Antibody Fv variants against a bacterial BRCT domain-containing protein

Target, a bacterial BRCT domain-containing protein: MKQLGIEPKGEKISAKTRAQLAFAGKTFVLTGTLPSMTREEASAKIEALGGRVTGSVSKKTDYVLAGSEAGSKLEKAKELDVKIIDEAEFRKML

Starting Fv, numbered sequentially along each chain: VH: EVKLLESGPGLVQPSQTLSLTCTVSGFSVSRYIVSWVRQPPGKGLEWIAAILPLDVEAYNSALKSRLSINRDTSKSQVFLKMNSLQTEDTAIYFCTRQFNVDSPPYWGPGTMVTVSS VL: DIQMTQSPPSLSASLGDKVTITCQASQDVRHWLAWYQQKPGKAPRQLIRYADELGLGTPSRFSGSGSGRDFSFSISNVASEDIASYYCLQENPPGTFGAGTKLEIK

Computed backbone of the complex, before any changes:
Amino acid sequence: MKQLGIEPKGEKISAKTRAQLAFAGKTFVLTGTLPSMTREEASAKIEALGGRVTGSVSKKTDYVLAGSEAGSKLEKAKELDVKIIDEAEFRKML
Amino acid sequence: EVKLLESGPGLVQPSQTLSLTCTVSGFSVSRYIVSWVRQPPGKGLEWIAAILPLDVEAYNSALKSRLSINRDTSKSQVFLKMNSLQTEDTAIYFCTRQFNVDSPPYWGPGTMVTVSS
Amino acid sequence: DIQMTQSPPSLSASLGDKVTITCQASQDVRHWLAWYQQKPGKAPRQLIRYADELGLGTPSRFSGSGSGRDFSFSISNVASEDIASYYCLQENPPGTFGAGTKLEIK
Repeated sequence: MKQLGIEPKGEKISAKTRAQLAFAGKTFVLTGTLPSMTREEASAKIEALGGRVTGSVSKKTDYVLAGSEAGSKLEKAKELDVKIIDEAEFRKML
Repeated sequence: EVKLLESGPGLVQPSQTLSLTCTVSGFSVSRYIVSWVRQPPGKGLEWIAAILPLDVEAYNSALKSRLSINRDTSKSQVFLKMNSLQTEDTAIYFCTRQFNVDSPPYWGPGTMVTVSS
Repeated sequence: DIQMTQSPPSLSASLGDKVTITCQASQDVRHWLAWYQQKPGKAPRQLIRYADELGLGTPSRFSGSGSGRDFSFSISNVASEDIASYYCLQENPPGTFGAGTKLEIK
């Protein structure tokens, strides 16, 4: 099973020979400041692998990707029992 | 205001290559998923291809050997090529932007492509 | 590719009826399913997103439900302006439309 590597701007990753992208059907909410990537970079990686980024945490949310100084979205994730991951965990899923 | 507009050749012959352009305004083609959907006359909708952020490409598996999609962000355009056209490829071709976060989807009006000798 | 089985292929309804259309996915698509309305000669219009959320400007008599593999779309109080074809779309790339349902009013 190949793991798709996603580099910064300019990389092309084709799904032509594979059945599904790694984040197909997965919904993320981003909150706080990530150590080594911007929210825009994280969003692009998520969407490039078939995921979606939404602005609000709900029971449909698969992951909250939380950085430092995460606010009310992190509290909502705890309330709804939504899985919370940090950037290191996120990178292992790429 | 978000808009998408398809342009293409109208009439083409079998075995030729179809080239379609989706020209957009009101958003960056590099930040949204732009897809192509076709509809043969009197038939249903068929999803055929998309280009995702970071230039990731996805294709309908039945058509993938004949398709390529790419974009030019500086021109605000997405392109679709389809090789080895057959009469069954006659359809209205739409480009569409999938929704993102708090933004709804948008569709072009479509462009008719007729494949006929 | 994920297959979408949409039923029924056509419906005939009276004004004021409630109608229901279903889609079944061959794989789990979670909530990434939309419902589209298409009137003759027009581009499709999204009525429902995320399986059950009304799109912008969608009248509340339209509704969607389901998750995973089994989805339903309903129109309560069918009106003459609802004459159209209806399609589900699963949105995990590569996307897949259902075959469509043509709604006619008696």

All structures and binding changes described here were computed, and none was checked by experiment.

1. Changing N to R at heavy position 100 was predicted to strengthen binding. In CDR-H3, the asparagine had only grazed target E47 and V53. The longer, positively charged arginine formed a salt bridge with E47, which probably explained the gain. This variant became the running best.

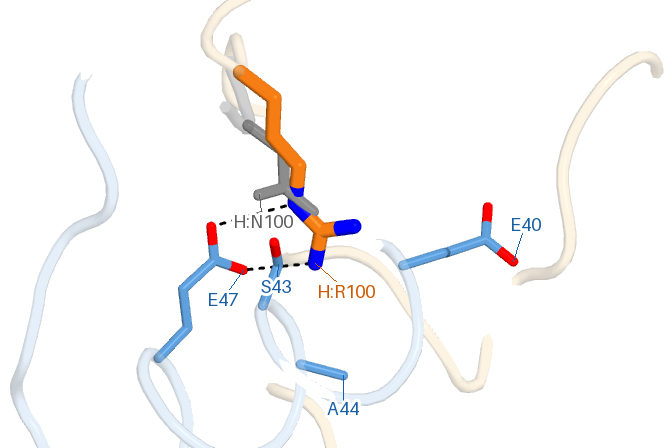
Heavy N to R at position 100 near target E40, S43, A44 and E47, with the old binder overlaid on the new pose (old side chain gray, new orange, target residues blue). Each close-up shows one of several predicted models, with close polar atoms joined by dashes; some don't hold up in repeat predictions, and the text doesn't count them.

2. Heavy R to I at position 31 and Y to G at 59, with light W to G at 32 and Y to S at 50, gave weaker predicted binding. Heavy position 31 lost its salt bridge to target E40, and heavy 59 left target K12. Light W32 had covered target G25 and R52, whereas glycine hardly reached R52. Light S50 hydrogen-bonded to R52 in place of the tyrosine's contact with target T54, and the pose shifted. Stripping away so much aromatic surface was a plausible cause, and the variant was dropped.

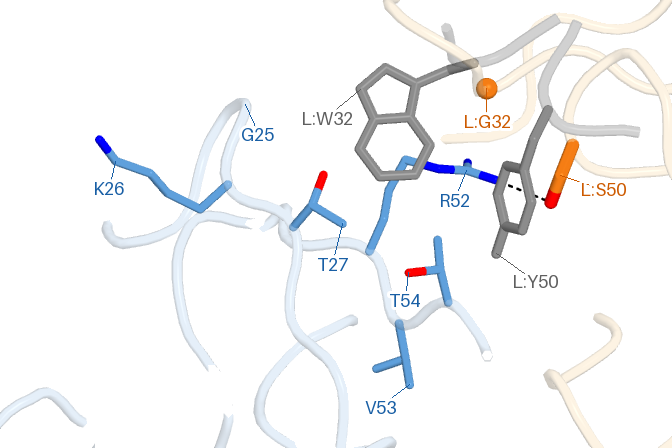
Light W to G at position 32 and Y to S at 50, with target G25, K26, T27, R52, V53 and T54.

3. A variant with heavy Y to F at position 32, P to I at 53, D to N at 55 and Q to T at 98 was far less likely to bind, by the model. Heavy P53 had rested against target A44, while the other replaced residues had made only marginal contacts. The variant could not be placed reliably, leaving the cause unresolved, and it was discarded.

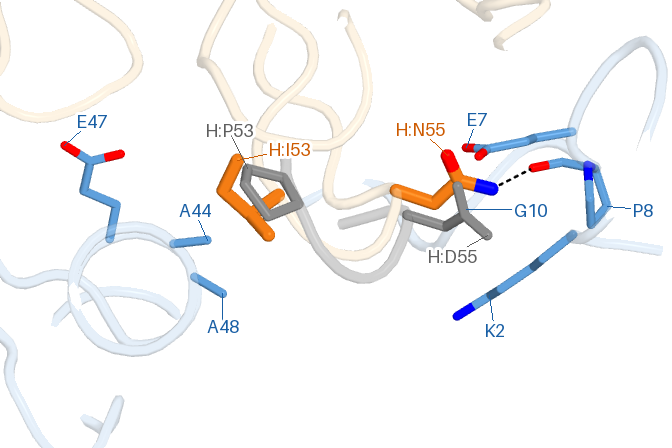
Heavy P to I at position 53 and D to N at 55, with target residues including G10, A44, E47 and A48.

4. Heavy V to S at position 56 and A to V at 58, both in CDR-H2, were together predicted to bind better. Heavy V56 had lain against target P8, E11 and I13. In a shifted pose, the serine hydrogen-bonded to target R18 and the backbone of A48, while heavy position 58 moved from target I13 to L21. Heavy L54 gained a backbone hydrogen bond to R18, and heavy E57 lost those to E11 and I13. The new polar and hydrophobic contacts apparently outweighed the losses, and both mutations were carried forward.

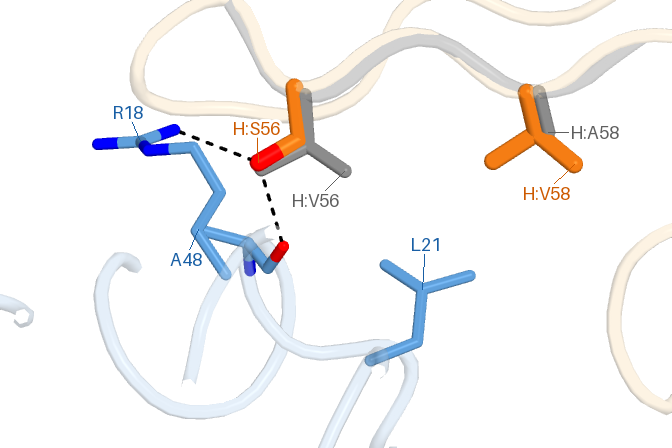
Heavy V to S at position 56 and A to V at 58 near target R18, L21 and A48, with the old binder overlaid on the new pose.

5. Predicted binding was much weaker with H to F at light position 31. This CDR-L1 residue kept its contact with target K60 and added T27, while heavy S56 lost its side-by-side contact with target A48 and light P93 left target A24. These modest changes did not explain so large a drop. The running best was unchanged.

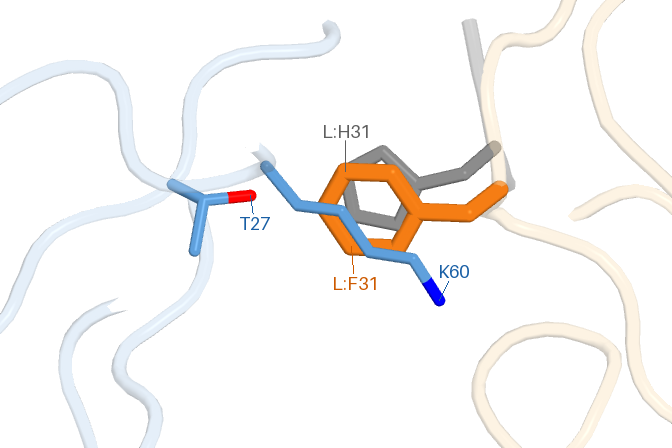
Light H to F at position 31, with target T27 and K60.

6. Heavy F to S at position 99 and V to G at 101, combined with light H to F at 31 and G to A at 55, were predicted to strengthen binding. Heavy S99 hydrogen-bonded to target R52, against which the phenylalanine had simply rested. Heavy V101 had touched target T54, but glycine formed backbone-to-backbone hydrogen bonds with target V53 and G55, perhaps because the loop could approach more closely without a side chain. Light F31 again met target T27 and K60, and light position 55 stayed out of contact. The pose shifted, bringing heavy R31 to target E41 and heavy Y32 to E40, while heavy L54 lost its bond to target R18. All four mutations entered the running best, although their separate contributions were unknown.

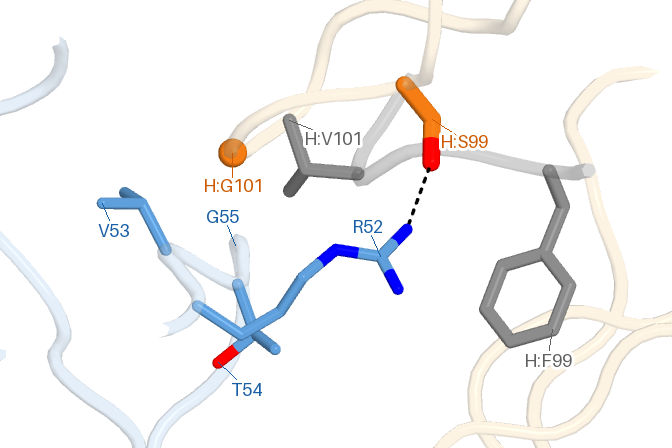
Heavy V to G at position 101 and F to S at 99, with target R52, V53, T54 and G55.

7. Reverting S to V at heavy position 56 left predicted binding about the same. In the current pose, the serine had hydrogen-bonded to target E7 and touched I13. Valine kept I13 and exchanged the bond for contact with target P8, suggesting that either a small polar or a small hydrophobic residue suited this site. Serine was retained.

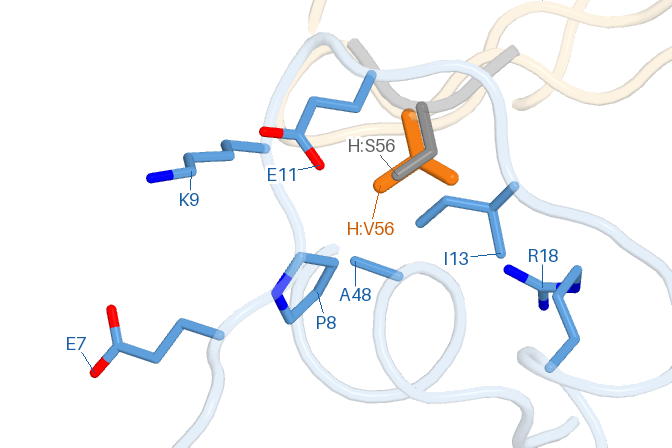
Heavy S to V at position 56, with target residues including E7, P8 and I13.

8. Heavy S to V at position 56 and R to Q at 100, with light F to H at 31 and N to I at 92, made little difference to predicted binding. Heavy Q100 lacked the salt bridge to target E47, and light H31 kept target K60 but not T27. The pose shifted, placing heavy V56 against target R18 and A48. Light position 92, previously just within reach of R18, now lay against target A24 and G25. The new contacts may have offset the lost charge pair, and the running best stood.

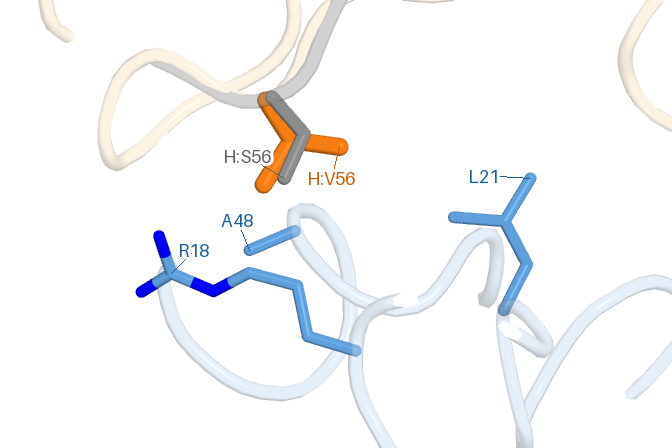
Heavy S to V at position 56 near target R18, L21 and A48, with the old binder overlaid on the new pose.

9. With Y to F at light position 50, the Fv was about as likely to bind, by the model. This CDR-L2 residue kept its contact with target T54 and its backbone hydrogen bond to K60, and also reached R52. The tyrosine hydroxyl therefore seemed dispensable. The mutation was not adopted.

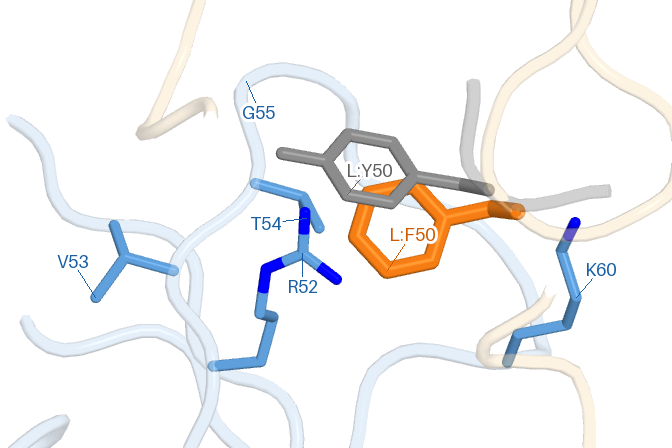
Light Y to F at position 50, with target R52, V53, T54, G55 and K60.

10. A variant with heavy R to A at position 100 and light D to A at 52, N to R at 92 and P to L at 94 was predicted to bind far worse. It removed the side chains that paired heavy R100 with target E47 and light D52 with target K60. It also replaced the proline touching target A15 and introduced a positive charge where light N92 had been near target R18. Lost attraction and added repulsion were both possible causes, but no dependable pose emerged to distinguish them. The variant was set aside.

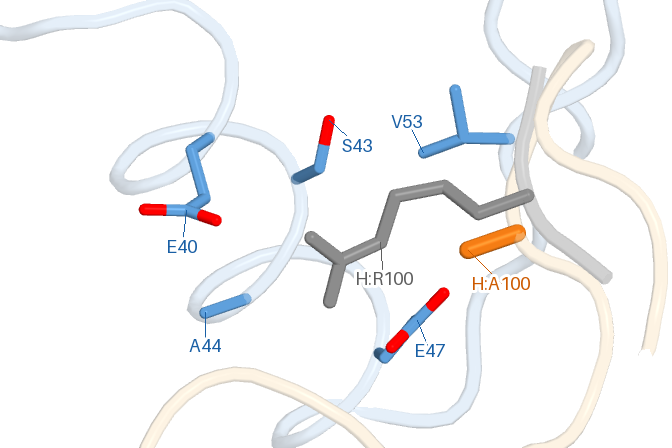
Heavy R to A at position 100, overlaid on the earlier design's pose, with target E40, S43, A44, E47 and V53.

11. Changing Y to L at light position 50 had no clear effect on predicted binding. Leucine lay against target T54 and K60 and preserved the backbone bond to K60, so an aromatic ring appeared unnecessary. Light E53 gained a salt bridge to K60, while heavy D102 lost one to target K73. Tyrosine stayed in the running best.

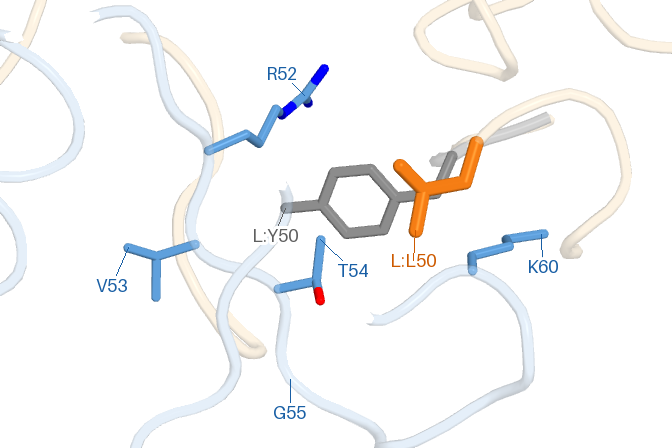
Light Y to L at position 50, with target R52, V53, T54, G55 and K60.

12. Heavy S to V at position 56, E to K at 57 and R to Q at 100, with light W to F at 32, were predicted to weaken binding greatly. Light W32 had spanned target G25, K26, G51 and R52 and hydrogen-bonded to T27. Phenylalanine, smaller and without the indole NH, still touched G25, T27 and R52 but could not form that bond. In the shifted pose, heavy position 57 lost its backbone bonds to target E11 and I13, heavy Q100 made no salt bridge, and heavy V56 moved to target A48. Since the heavy 56 and 100 mutations had been tolerated in variant 8, suspicion fell on the other two or on the combination. None was kept.

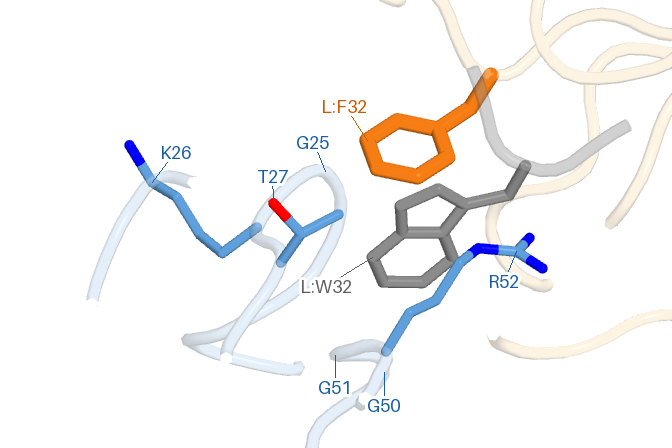
Light W to F at position 32, with target G25, K26, T27, G50, G51 and R52.

13. After G to I at heavy position 101, the Fv was much less likely to bind, by the model. The glycine had bonded backbone to backbone with target V53 and G55, and the variant had no trustworthy pose. A branched side chain probably obstructed this close approach, although valine had been accommodated in the earlier poses. Glycine was retained.

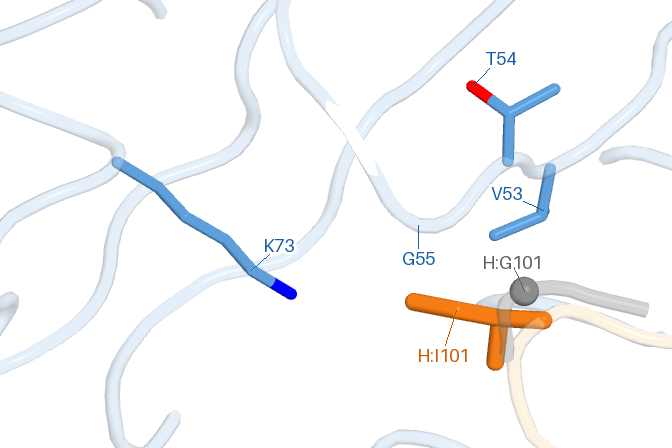
Heavy G to I at position 101, with target V53, T54, G55 and K73.

14. Heavy S to P at position 28 and E to K at 57 left predicted binding essentially unchanged. The proline gave this CDR-H1 position a new contact with target E40. Heavy K57 lay against target G10 instead of E11 but kept the backbone bonds to E11 and I13. Such bonds do not involve the side chain, which may explain why a charge reversal was tolerated here. This also pointed toward light W32 in variant 12, without isolating it. The running best remained.

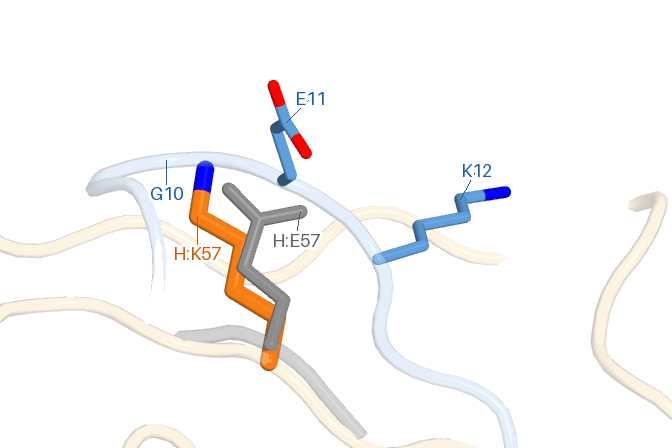
Heavy E to K at position 57, with target G10, E11 and K12.

15. Predicted binding was similar with heavy R to L at position 31 and P to G at 53, plus light F to Y at 31 and D to L at 52. Heavy L31 still touched target E40 and E41 but lost the salt bridge to E41, and heavy G53 only skimmed target A44. Light L52 gave up the salt bridge to target K60. Light Y31 added a hydrogen bond to target T27, and light R30 added one to the K60 backbone. These bonds may have compensated, or the lost salt bridges may have contributed little. The variant was not carried forward.

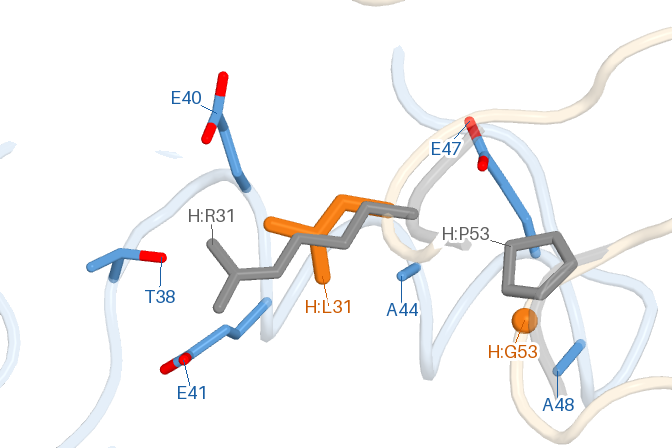
Heavy R to L at position 31 and P to G at 53, with target T38, E40, E41, A44, E47 and A48.

16. Heavy Y to E at position 59 and light Y to Q at 50 were predicted to bind about as well as the running best. Heavy E59 stayed against target K12 and added a salt bridge to it. Light Q50 kept the contact with target T54 and the backbone bond to K60, while light F31 lost target T27. The added charge pair brought no evident net benefit, and neither mutation was adopted.

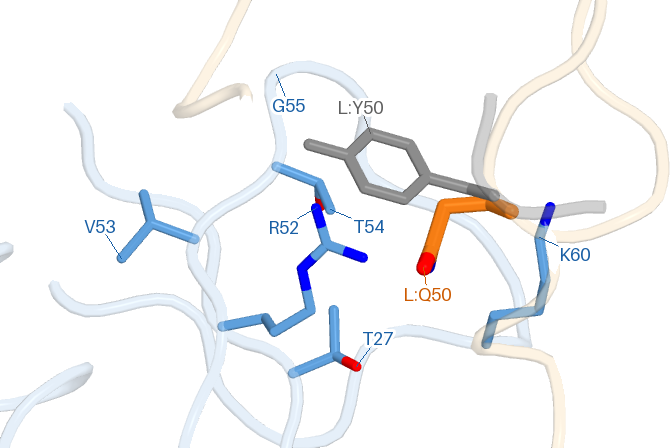
Light Y to Q at position 50, with target T27, R52, V53, T54, G55 and K60.

The best design overall was variant 6, which was predicted to bind far better than the starting Fv and had a confidently modelled interface. It carried heavy S56, V58, S99, R100 and G101 and light F31 and A55.

Final Fv: VH: EVKLLESGPGLVQPSQTLSLTCTVSGFSVSRYIVSWVRQPPGKGLEWIAAILPLDSEVYNSALKSRLSINRDTSKSQVFLKMNSLQTEDTAIYFCTRQSRGDSPPYWGPGTMVTVSS VL: DIQMTQSPPSLSASLGDKVTITCQASQDVRFWLAWYQQKPGKAPRQLIRYADELALGTPSRFSGSGSGRDFSFSISNVASEDIASYYCLQENPPGTFGAGTKLEIK

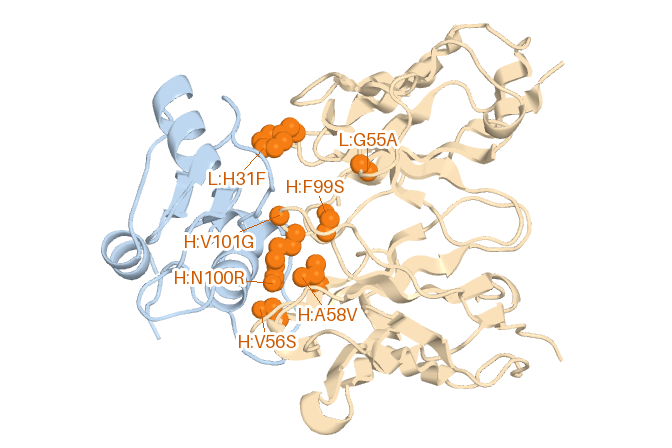
The final complex, with the target in pale blue, the binder in pale orange and side chains that differ from the start as orange spheres.

The predictions favored a CDR-H3 fitted closely to target R52 through G55, with glycine at heavy 101 for backbone pairing, supported by serine at heavy 99 bonding to target R52. They also favored arginine at heavy 100 opposite target E47, although glutamine was tolerated in one combination. Tryptophan at light 32 appeared well suited to cover target G25, K26, G51 and R52 while bonding to T27. Both variants that replaced it were predicted to bind worse, though each carried other mutations.

Elsewhere the predictions allowed more freedom. CDR-H2 paired with the target G10 to I13 loop largely through its backbone, accepting serine or valine at heavy 56 and either charge at heavy 57. Light 50 accepted aromatic, aliphatic or polar residues large enough to reach target T54. The predictions argued against bulk at heavy 101 in the final pose, against stripping several aromatic contacts at once, and against assuming that a mutation behaves alike in every background, as phenylalanine at light 31 showed.